Scientist: A phenylalanine on a loop stands out at this site on an HNH endonuclease. The binder is a nanobody, numbered sequentially along its chain rather than by an antibody scheme.

The target sequence is: MPPDVKFCYTCDSDEPHRPLTGKEKAWLKNRTGRRNVDEFLMCKAPSCRNVRTGFNKRPFDPVIRVPLPD

The starting nanobody is: QVQLVESGGGLVQPGRSLRLSCAASGYTISDNYNAWYRQAPGKQRELVASISSDGSTEYADSVKGRFTISRDNGKNTVYLQMNSLKPEDTAVYYCNVNVLQYWGQGTQVTVSS

Here is the predicted structure of the unmutated complex.
Amino acid sequence: MPPDVKFCYTCDSDEPHRPLTGKEKAWLKNRTGRRNVDEFLMCKAPSCRNVRTGFNKRPFDPVIRVPLPD
Amino acid sequence: QVQLVESGGGLVQPGRSLRLSCAASGYTISDNYNAWYRQAPGKQRELVASISSDGSTEYADSVKGRFTISRDNGKNTVYLQMNSLKPEDTAVYYCNVNVLQYWGQGTQVTVSS
């Protein structure tokens, strides 16, 4: 199983995840006030876009979903 | 270009220690996410240890109390100290930085009598 498949808290299932793009990182920095967001992966399940880290299934309460880039 | 070079693997007896190193170039280790993964033959690559941008560390249950991730910002290097090694720790160990984005070539650790 590829290392990008991880449990998604909001899907309640194992899902592929990916690193954030530069624009997505900029958005998340602004949303959270963090200076570094390189530790976050985004769920690739359709319409999900929830974020986690390697070990932390739920880093935000309430959960944060990264907006679509349009 | 980001390059990650792992070293420190080898063949050791159970109960012994090894220290893995991951030297980075083209990428700054400090203030970033760094991790060690491992992959045993026929198994999935698994997350072993991570150190977050703020220095917080986390470990897989199977290695807690035995393994320690650390970094030396002056050498731009991430370490994995592996104590009390067991045969089930046998794997190729991979350095990962910037969560899943950059990987080293891997270093073999074999724990066997």
């Amino acid at each position: 199983m590829p290392p990008d498949v991880k449990f998604c808290y909001t899907c309640d299932s194992d899902e592929p995840h990916r690193p954030l793009t530069g624009k997505e990182k900029a958005w998340l920095k602004n949303r959270t006030g963090r200076r570094n967001v390189d530790e976050f992966l985004m769920c690739k399940a359709p319409s999900c876009r929830n974020v986690r880290t390697g070990f932390n299934k739920r880093p935000f309460d309430p959960v944060i979903r990264v907006p679509l880039p349009d | 270009q980001v390059q990650l070079v792992e070293s420190g693997g080898g063949l050791v007896q159970p109960g012994r220690s090894l220290r893995l190193s991951c030297a980075a170039s083209g990428y700054t280790i400090s203030d970033n996410y760094n991790a060690w993964y491992r992959q045993a033959p026929g198994k999935q690559r698994e997350l072993v240890a991570s150190i977050s941008s703020d220095g917080s560390t986390e470990y897989a249950d199977s290695v807690k109390g035995r393994f320690t991730i650390s970094r030396d910002n002056g050498k731009n290097t991430v370490y994995l100290q592996m104590n009390s090694l067991k045969p089930e720790d046998t794997a190729v160990y991979y350095c990962n930085v910037n969560v899943l984005q950059y990987w080293g070539q891997g270093t073999q650790v074999t724990v066997s009598s």

Colleague: That residue is target Phe55, which lies against binder Leu47, Ser50 and Glu58. The binder's CDR1 and CDR3 loops meet a polar target stretch containing Asn36, Asp38 and Glu39. All structures and outcomes here are computed, with no experimental confirmation.

Scientist: What does p.Leu100Phe, in CDR3, do to the interaction?

Colleague: It is predicted to loosen it relative to the template, our best design so far. Binder Leu100 nestles against target Pro3, Asp4 and Leu41. With phenylalanine, the nanobody has no reliable placement, perhaps because a broad, rigid ring fits that spot poorly.

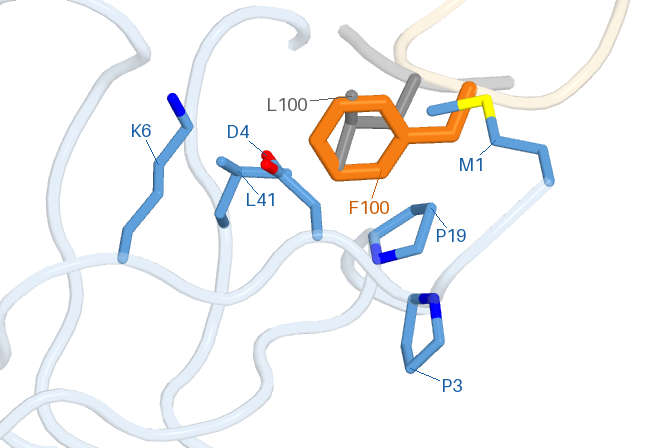
The substitution p.Leu100Phe, with the old side chain gray, the new one orange, and target residues, including Pro3, Asp4 and Leu41, blue. Only one of the repeated predictions is pictured each time, with dashes for its possible hydrogen bonds; the discussion ignores those that don't recur across predictions.

Scientist: Does p.Asp31Glu in CDR1, with p.Leu100Gly, give the target a stronger partner?

Colleague: No, a weaker one, as modelled. Binder Asp31 hydrogen-bonds through its backbone to target Asn36, but the variant's contacts are uncertain. Glycine removes leucine's greasy side chain and adds flexibility, a plausible cost, though the substitutions aren't separated.

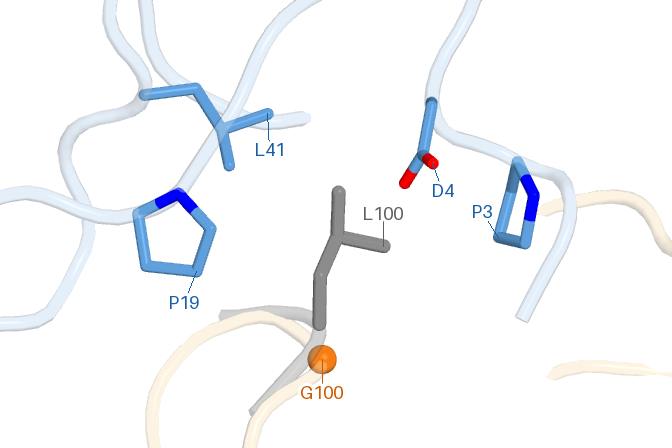
A close-up of p.Leu100Gly with target Pro3, Asp4 and Leu41.

Scientist: Are p.Ser52Ala and p.Tyr59Trp in CDR2, plus p.Leu100Ile, likely to hurt the interaction?

Colleague: Yes, they are expected to hurt it. Binder Ser52 only grazes target Glu39, and binder Tyr59 only grazes target Phe55. The variant yields no dependable complex. Isoleucine branches closer to the backbone than leucine and might fit differently, but any of the three could be responsible.

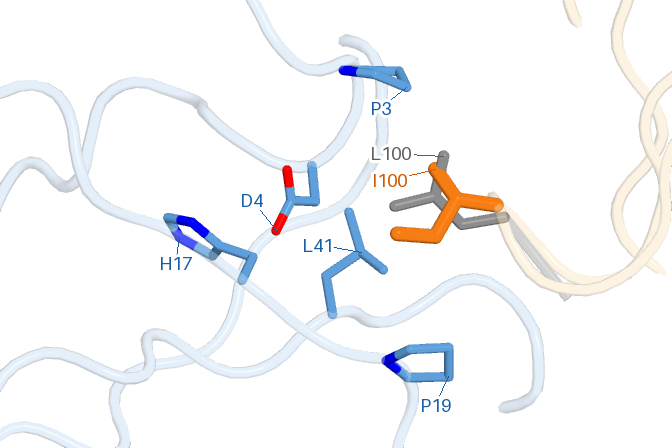
A view of p.Leu100Ile beside target Pro3, Asp4 and Leu41.

Scientist: Would p.Tyr33Asn, in CDR1, be worth keeping?

Colleague: No, predicted binding declines. Binder Tyr33 rests against target Glu39, while the asparagine variant cannot be positioned with confidence. The smaller amide probably cannot replace the ring's broad surface.

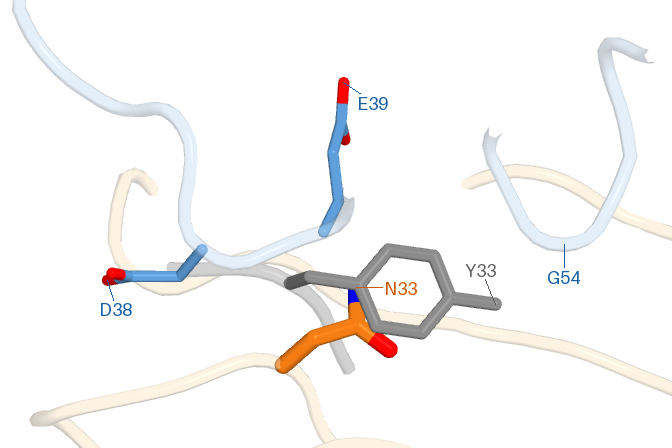
The substitution p.Tyr33Asn near target Asp38, Glu39 and Gly54.

Scientist: Do p.Asn32Thr, p.Glu58Ile and p.Leu100Met make a better or a worse binder?

Colleague: A worse one, by prediction. In CDR1, Asn32 hydrogen-bonds to target Asn36, and in CDR2, Glu58 leans on target Phe55. This round alters a contact in each binding loop and leaves the geometry unresolved, so the blame cannot be assigned.

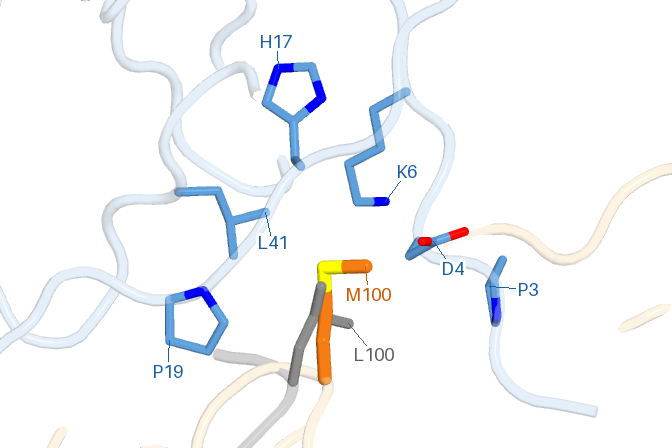
A close-up of p.Leu100Met with target Pro3, Asp4 and Leu41.

Scientist: What does p.Leu100Ala do alone?

Colleague: It loosens the modelled interaction, and no trustworthy arrangement emerges. A methyl group probably cannot span target Pro3, Asp4 and Leu41 as leucine does. Since phenylalanine also loses, size and shape seem to matter beyond hydrophobicity.

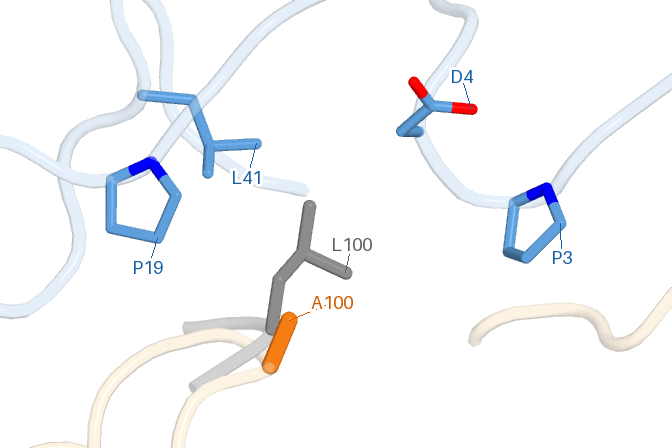
A view of p.Leu100Ala beside target Pro3, Asp4 and Leu41.

Scientist: Do p.Asn98Tyr, p.Val99Ile and p.Gln101Trp, all in CDR3, make a stronger partner?

Colleague: No, a weaker one is predicted, so the starting nanobody remains the template. Binder Asn98 hydrogen-bonds to target Lys25 and touches Asp38. Binder Val99 sits against target Asp38, Glu39 and Leu41, while binder Gln101 brushes target Pro19 and Lys25. Two added aromatics might crowd the loop, but the new contacts are too uncertain to tell.

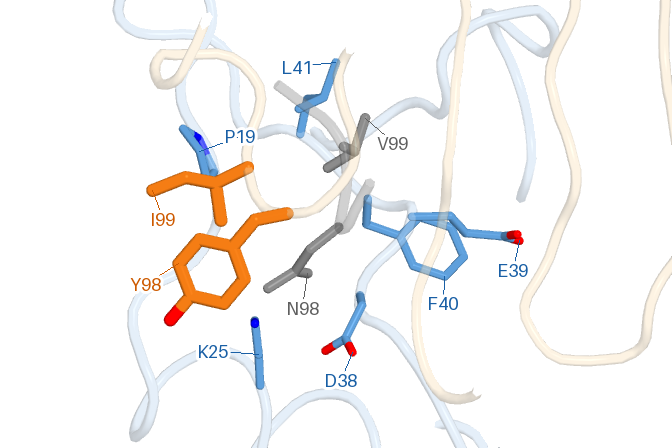
The substitutions p.Asn98Tyr and p.Val99Ile with target Lys25, Asp38, Glu39 and Leu41.

Scientist: Is p.Asn32His with p.Ser50Asp likely to hurt?

Colleague: No, the pair is predicted to help, and both enter the template. Binder position 32 trades its hydrogen bond to target Asn36 for one to Asp38, where the histidine also packs. In CDR2, Asp50 meets target Phe55 as serine did. Binder Tyr33 gains a backbone hydrogen bond to target Asp38, and binder Ser53 gains hydrogen bonds to target Asn36 and Glu39. Histidine suits a carboxylate and may help seat the loops, though either substitution could deserve the credit.

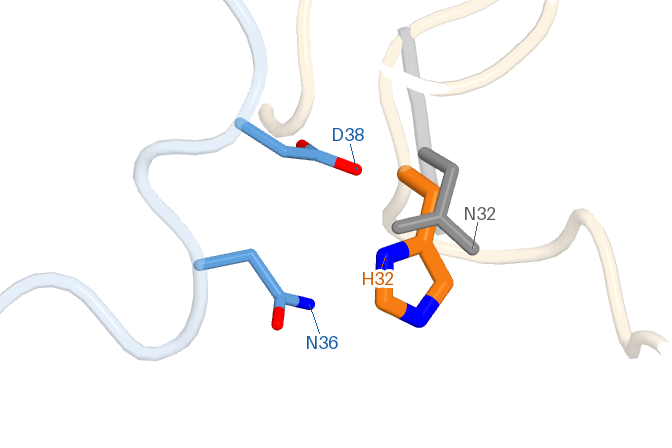
A close-up of p.Asn32His with target Asn36 and Asp38.

Scientist: Would p.Ser53Asp, in CDR2, be worth adopting?

Colleague: No, computed binding declines. Binder Ser53 hydrogen-bonds to the backbone of target Asn36 and holds target Glu39 through both its backbone and its hydroxyl. Aspartate still touches Asn36 but loses those bonds and puts a negative charge beside Glu39, which probably repels it.

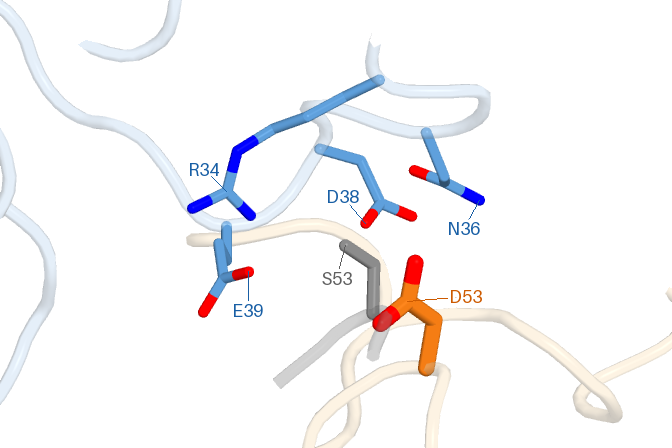
A view of p.Ser53Asp among target Arg34, Asn36, Asp38 and Glu39.

Scientist: Does p.Asp50Val make a better or a worse binder?

Colleague: A far worse one, in the prediction. Valine keeps aspartate's contact with target Phe55, yet binder Ser53 loses its hydrogen bonds to target Asn36 and Glu39. A hydrophobic group beside a ring looks sensible, but this one may shift CDR2 at its neighbour's expense.

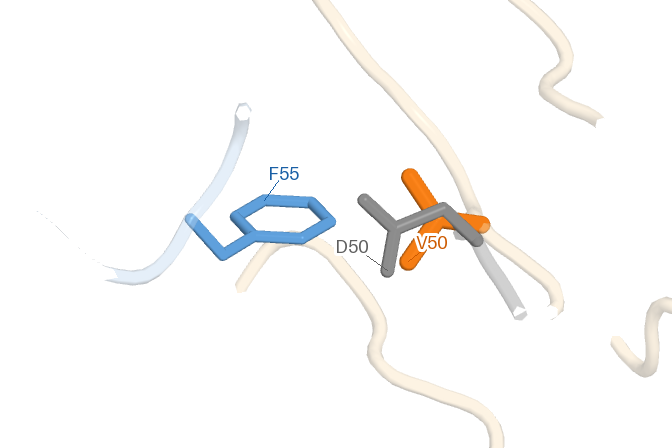
The substitution p.Asp50Val beside target Phe55.

Scientist: What do p.Ser53Asn, p.Asp54Ala and p.Asn98Phe do to the interaction?

Colleague: They are predicted to loosen it greatly, leaving no credible placement. Binder Asp54 has no consistent target contact, and binder Asn98 touches target Asp38 in this template. Disrupting the bonds from binder Ser53 is a reasonable suspect, though this round doesn't isolate it.

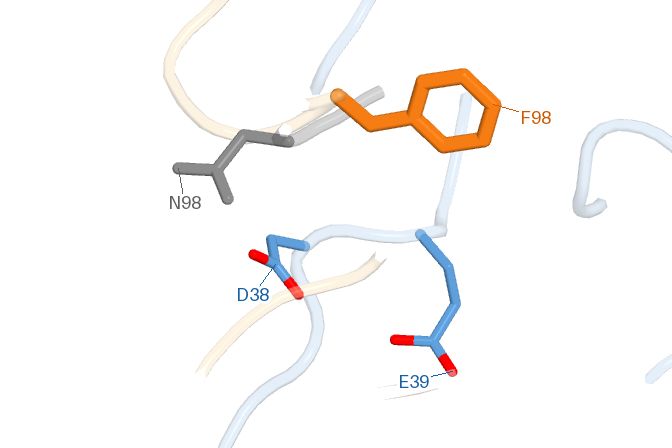
A view of p.Asn98Phe, overlaid on the template's pose, with target Asp38 and Glu39.

Scientist: Does p.Tyr59Val give the target a stronger partner?

Colleague: Yes, a stronger one as modelled, and it joins the template. Valine, like tyrosine, only skims target Phe55. Binder framework residue Gln44 gains contact with target Pro2, but the local contacts don't explain the improvement.

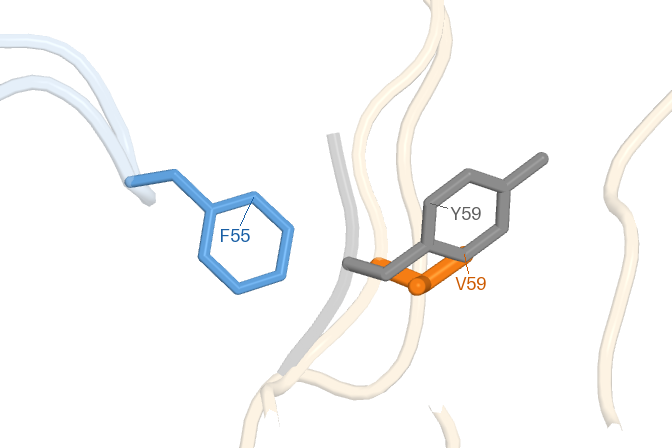
A close-up of p.Tyr59Val with target Phe55.

Scientist: Are p.Ser53Ile and p.Asn98Tyr likely to hurt?

Colleague: Yes, the expected harm is large. Isoleucine lacks the hydroxyl that binder Ser53 offers the target's polar loop. Tyrosine replaces an amide that here bonds to target Lys25 and touches Asp38. Either loss could matter, and the variant's position is undetermined.

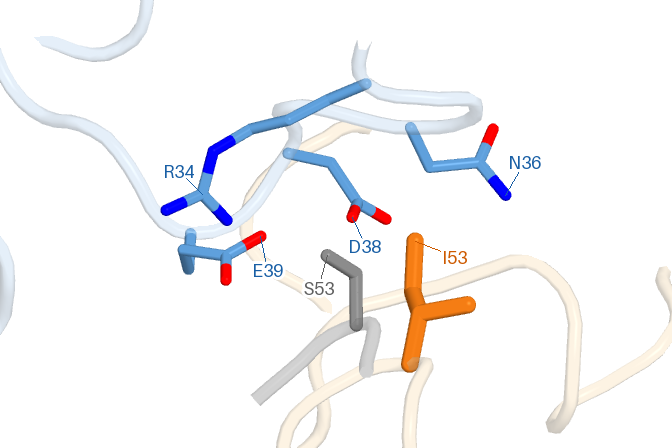
A view of p.Ser53Ile, overlaid on the template's pose, with target Asn36, Asp38 and Glu39.

Scientist: Would p.Tyr33Trp, p.Ser52Val and p.Ser53Pro be worth keeping?

Colleague: No, predicted binding falls steeply, with no reliable complex to inspect. Binder Tyr33 lies against target Asp38 and Glu39, and binder Ser52 grazes the latter. Proline at binder position 53 has neither a hydroxyl nor a backbone NH to donate to Glu39. That could suffice, though the two bulkier side chains may contribute.

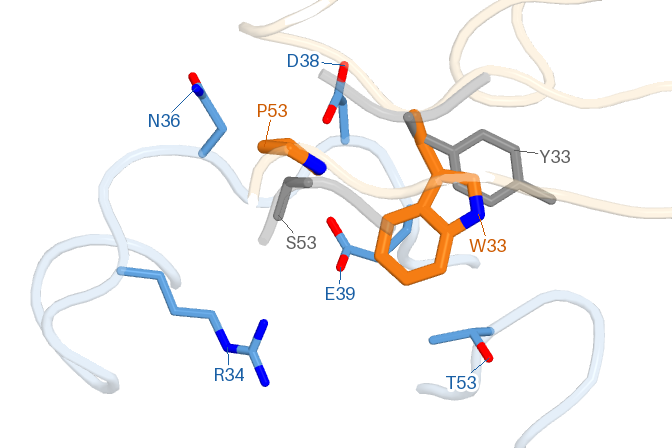
The substitutions p.Tyr33Trp and p.Ser53Pro, overlaid on the template's pose, with target Asn36, Asp38 and Glu39.

Scientist: Is the binder better or worse with p.Val99Ser?

Colleague: Far worse, as computed. Binder Val99 forms a backbone-to-backbone hydrogen bond with target Asp38 and packs against Asp38, Glu39 and Leu41. Serine touches the last two and bonds to the backbones of Asp38 and Glu39. Meanwhile, binder Tyr27, Ser53 and Asn98 lose hydrogen bonds to target Asp38, Glu39 and Lys25, respectively. The new polar contacts apparently cannot replace valine's fit.

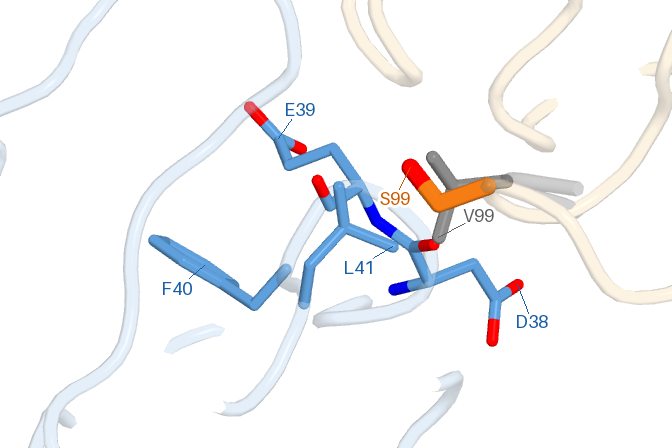
A close-up of p.Val99Ser with target Asp38, Glu39, Phe40 and Leu41.

Scientist: What do p.Ser52Leu, p.Val99Ile and p.Gln101Glu do to the interaction?

Colleague: They tighten it in the prediction, and all three enter the template. Binder Leu52 packs against target Glu39, which serine hardly reached. Binder Ile99 keeps the backbone bond to target Asp38 and now touches Phe40 alongside Glu39 and Leu41. Binder Glu101 stays against target Pro19 and turns glutamine's hydrogen bond with Lys25 into a salt bridge. Binder Tyr27, His32 and Tyr33 give up some contact with target Asp38. Added packing and charge pairing plausibly outweigh that, but their shares are unknown.

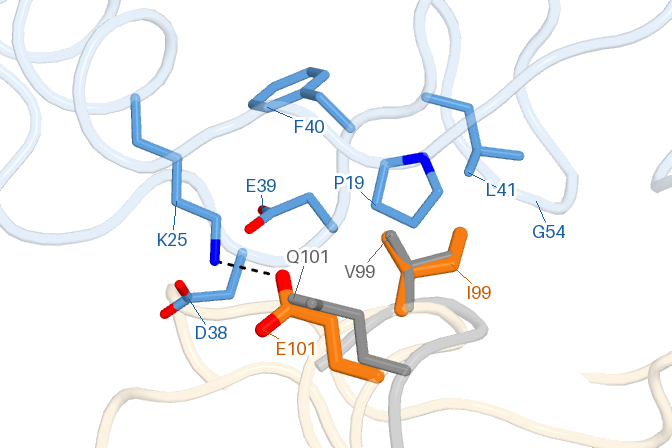
The substitutions p.Val99Ile and p.Gln101Glu with target Pro19, Lys25, Glu39, Phe40 and Leu41.

Scientist: Do p.Leu52Tyr and p.Glu101Trp make a stronger partner?

Colleague: No, a much weaker one is predicted. Tyrosine retains contact with target Glu39 and tryptophan with target Pro19, but the salt bridge to target Lys25 disappears. Binder Ser53 also loses its hydrogen bonds. The missing charge or a bulky ring beside that serine could be responsible.

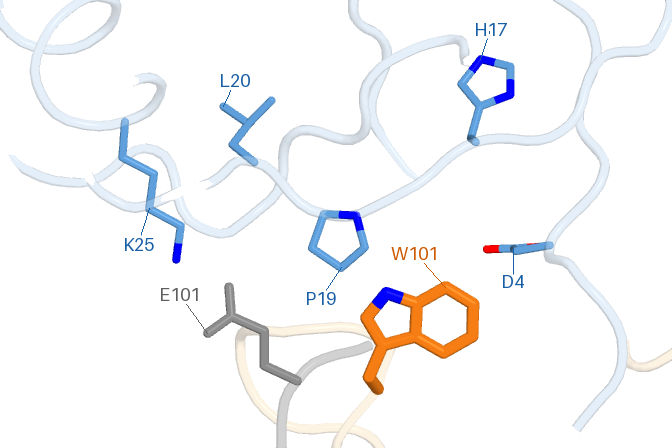
A view of p.Glu101Trp near target Pro19, Leu20 and Lys25.

Scientist: Are p.Asp31Glu, p.Leu52Ile and p.Ile99Thr likely to hurt?

Colleague: Yes, they are expected to hurt badly. Binder Glu31 preserves aspartate's salt bridge to target Arg35 and backbone bond to Asn36, and binder Ile52 still meets target Glu39. Binder Thr99 adds hydrogen bonds to the target backbone but stops packing against Glu39 and Phe40, while binder Ser53 loses part of its network. The resemblance to p.Val99Ser suggests that a hydroxyl suits position 99 poorly, although the other substitutions may contribute.

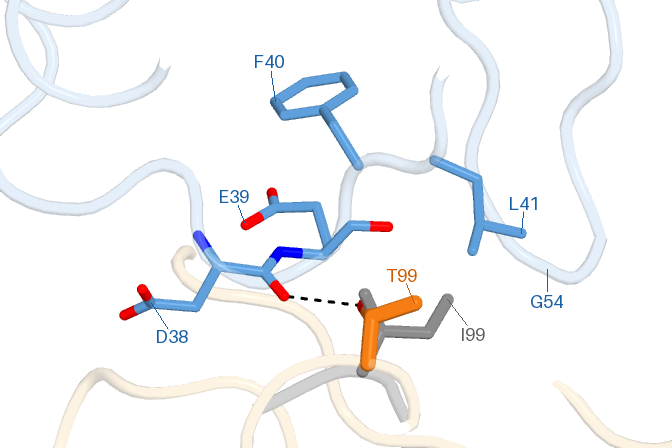
A close-up of p.Ile99Thr with target Asp38, Glu39, Phe40 and Leu41.

Scientist: Which design comes out best overall?

Colleague: The template carrying p.Asn32His, p.Ser50Asp, p.Ser52Leu, p.Tyr59Val, p.Val99Ile and p.Gln101Glu. It is predicted to bind far better than the start, with a confidently modelled interface.

Its sequence is: QVQLVESGGGLVQPGRSLRLSCAASGYTISDHYNAWYRQAPGKQRELVADILSDGSTEVADSVKGRFTISRDNGKNTVYLQMNSLKPEDTAVYYCNVNILEYWGQGTQVTVSS

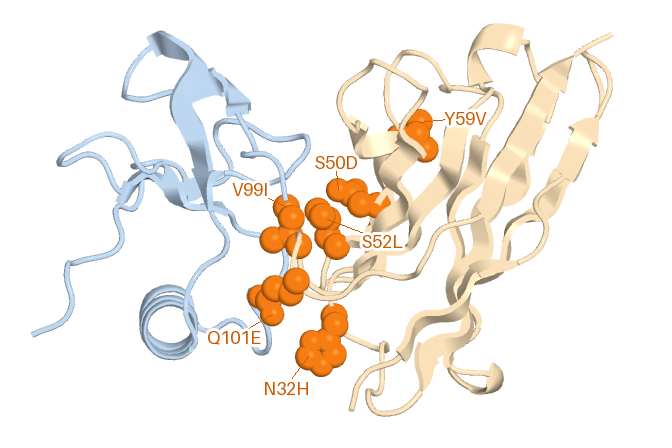
The whole final complex, with the target pale blue, the binder pale orange, and side chains that differ from the start as orange spheres.

Scientist: What does this target want from a binder?

Colleague: The predictions favor a close polar fit to the target loop from Arg35 to Glu39. On the binder, that means an acid at 31, histidine at 32, tyrosine at 33 and especially a small hydrogen-bonding serine at 53. They also favor aliphatic side chains: binder Leu52 against target Glu39, binder Ile99 against target Phe40 and Leu41, and binder Leu100 against target Asp4 and Leu41. Binder Glu101 pairs with target Lys25, while binder Leu47, Asp50, Glu58 and Ala60 surround target Phe55. Valine is preferred at binder position 59 for unclear reasons, and the other retained substitutions are supported only in groups.

Single substitutions argue against a negative charge at binder position 53, valine at 50, asparagine at 33, serine at 99, and phenylalanine or alanine at 100. Aromatics at 98 or 101 also fare poorly, though only combinations test them. Above all, the predictions favor preserving the hydrogen bonds of binder Ser53, which can vanish even when a substitution elsewhere keeps its own contacts.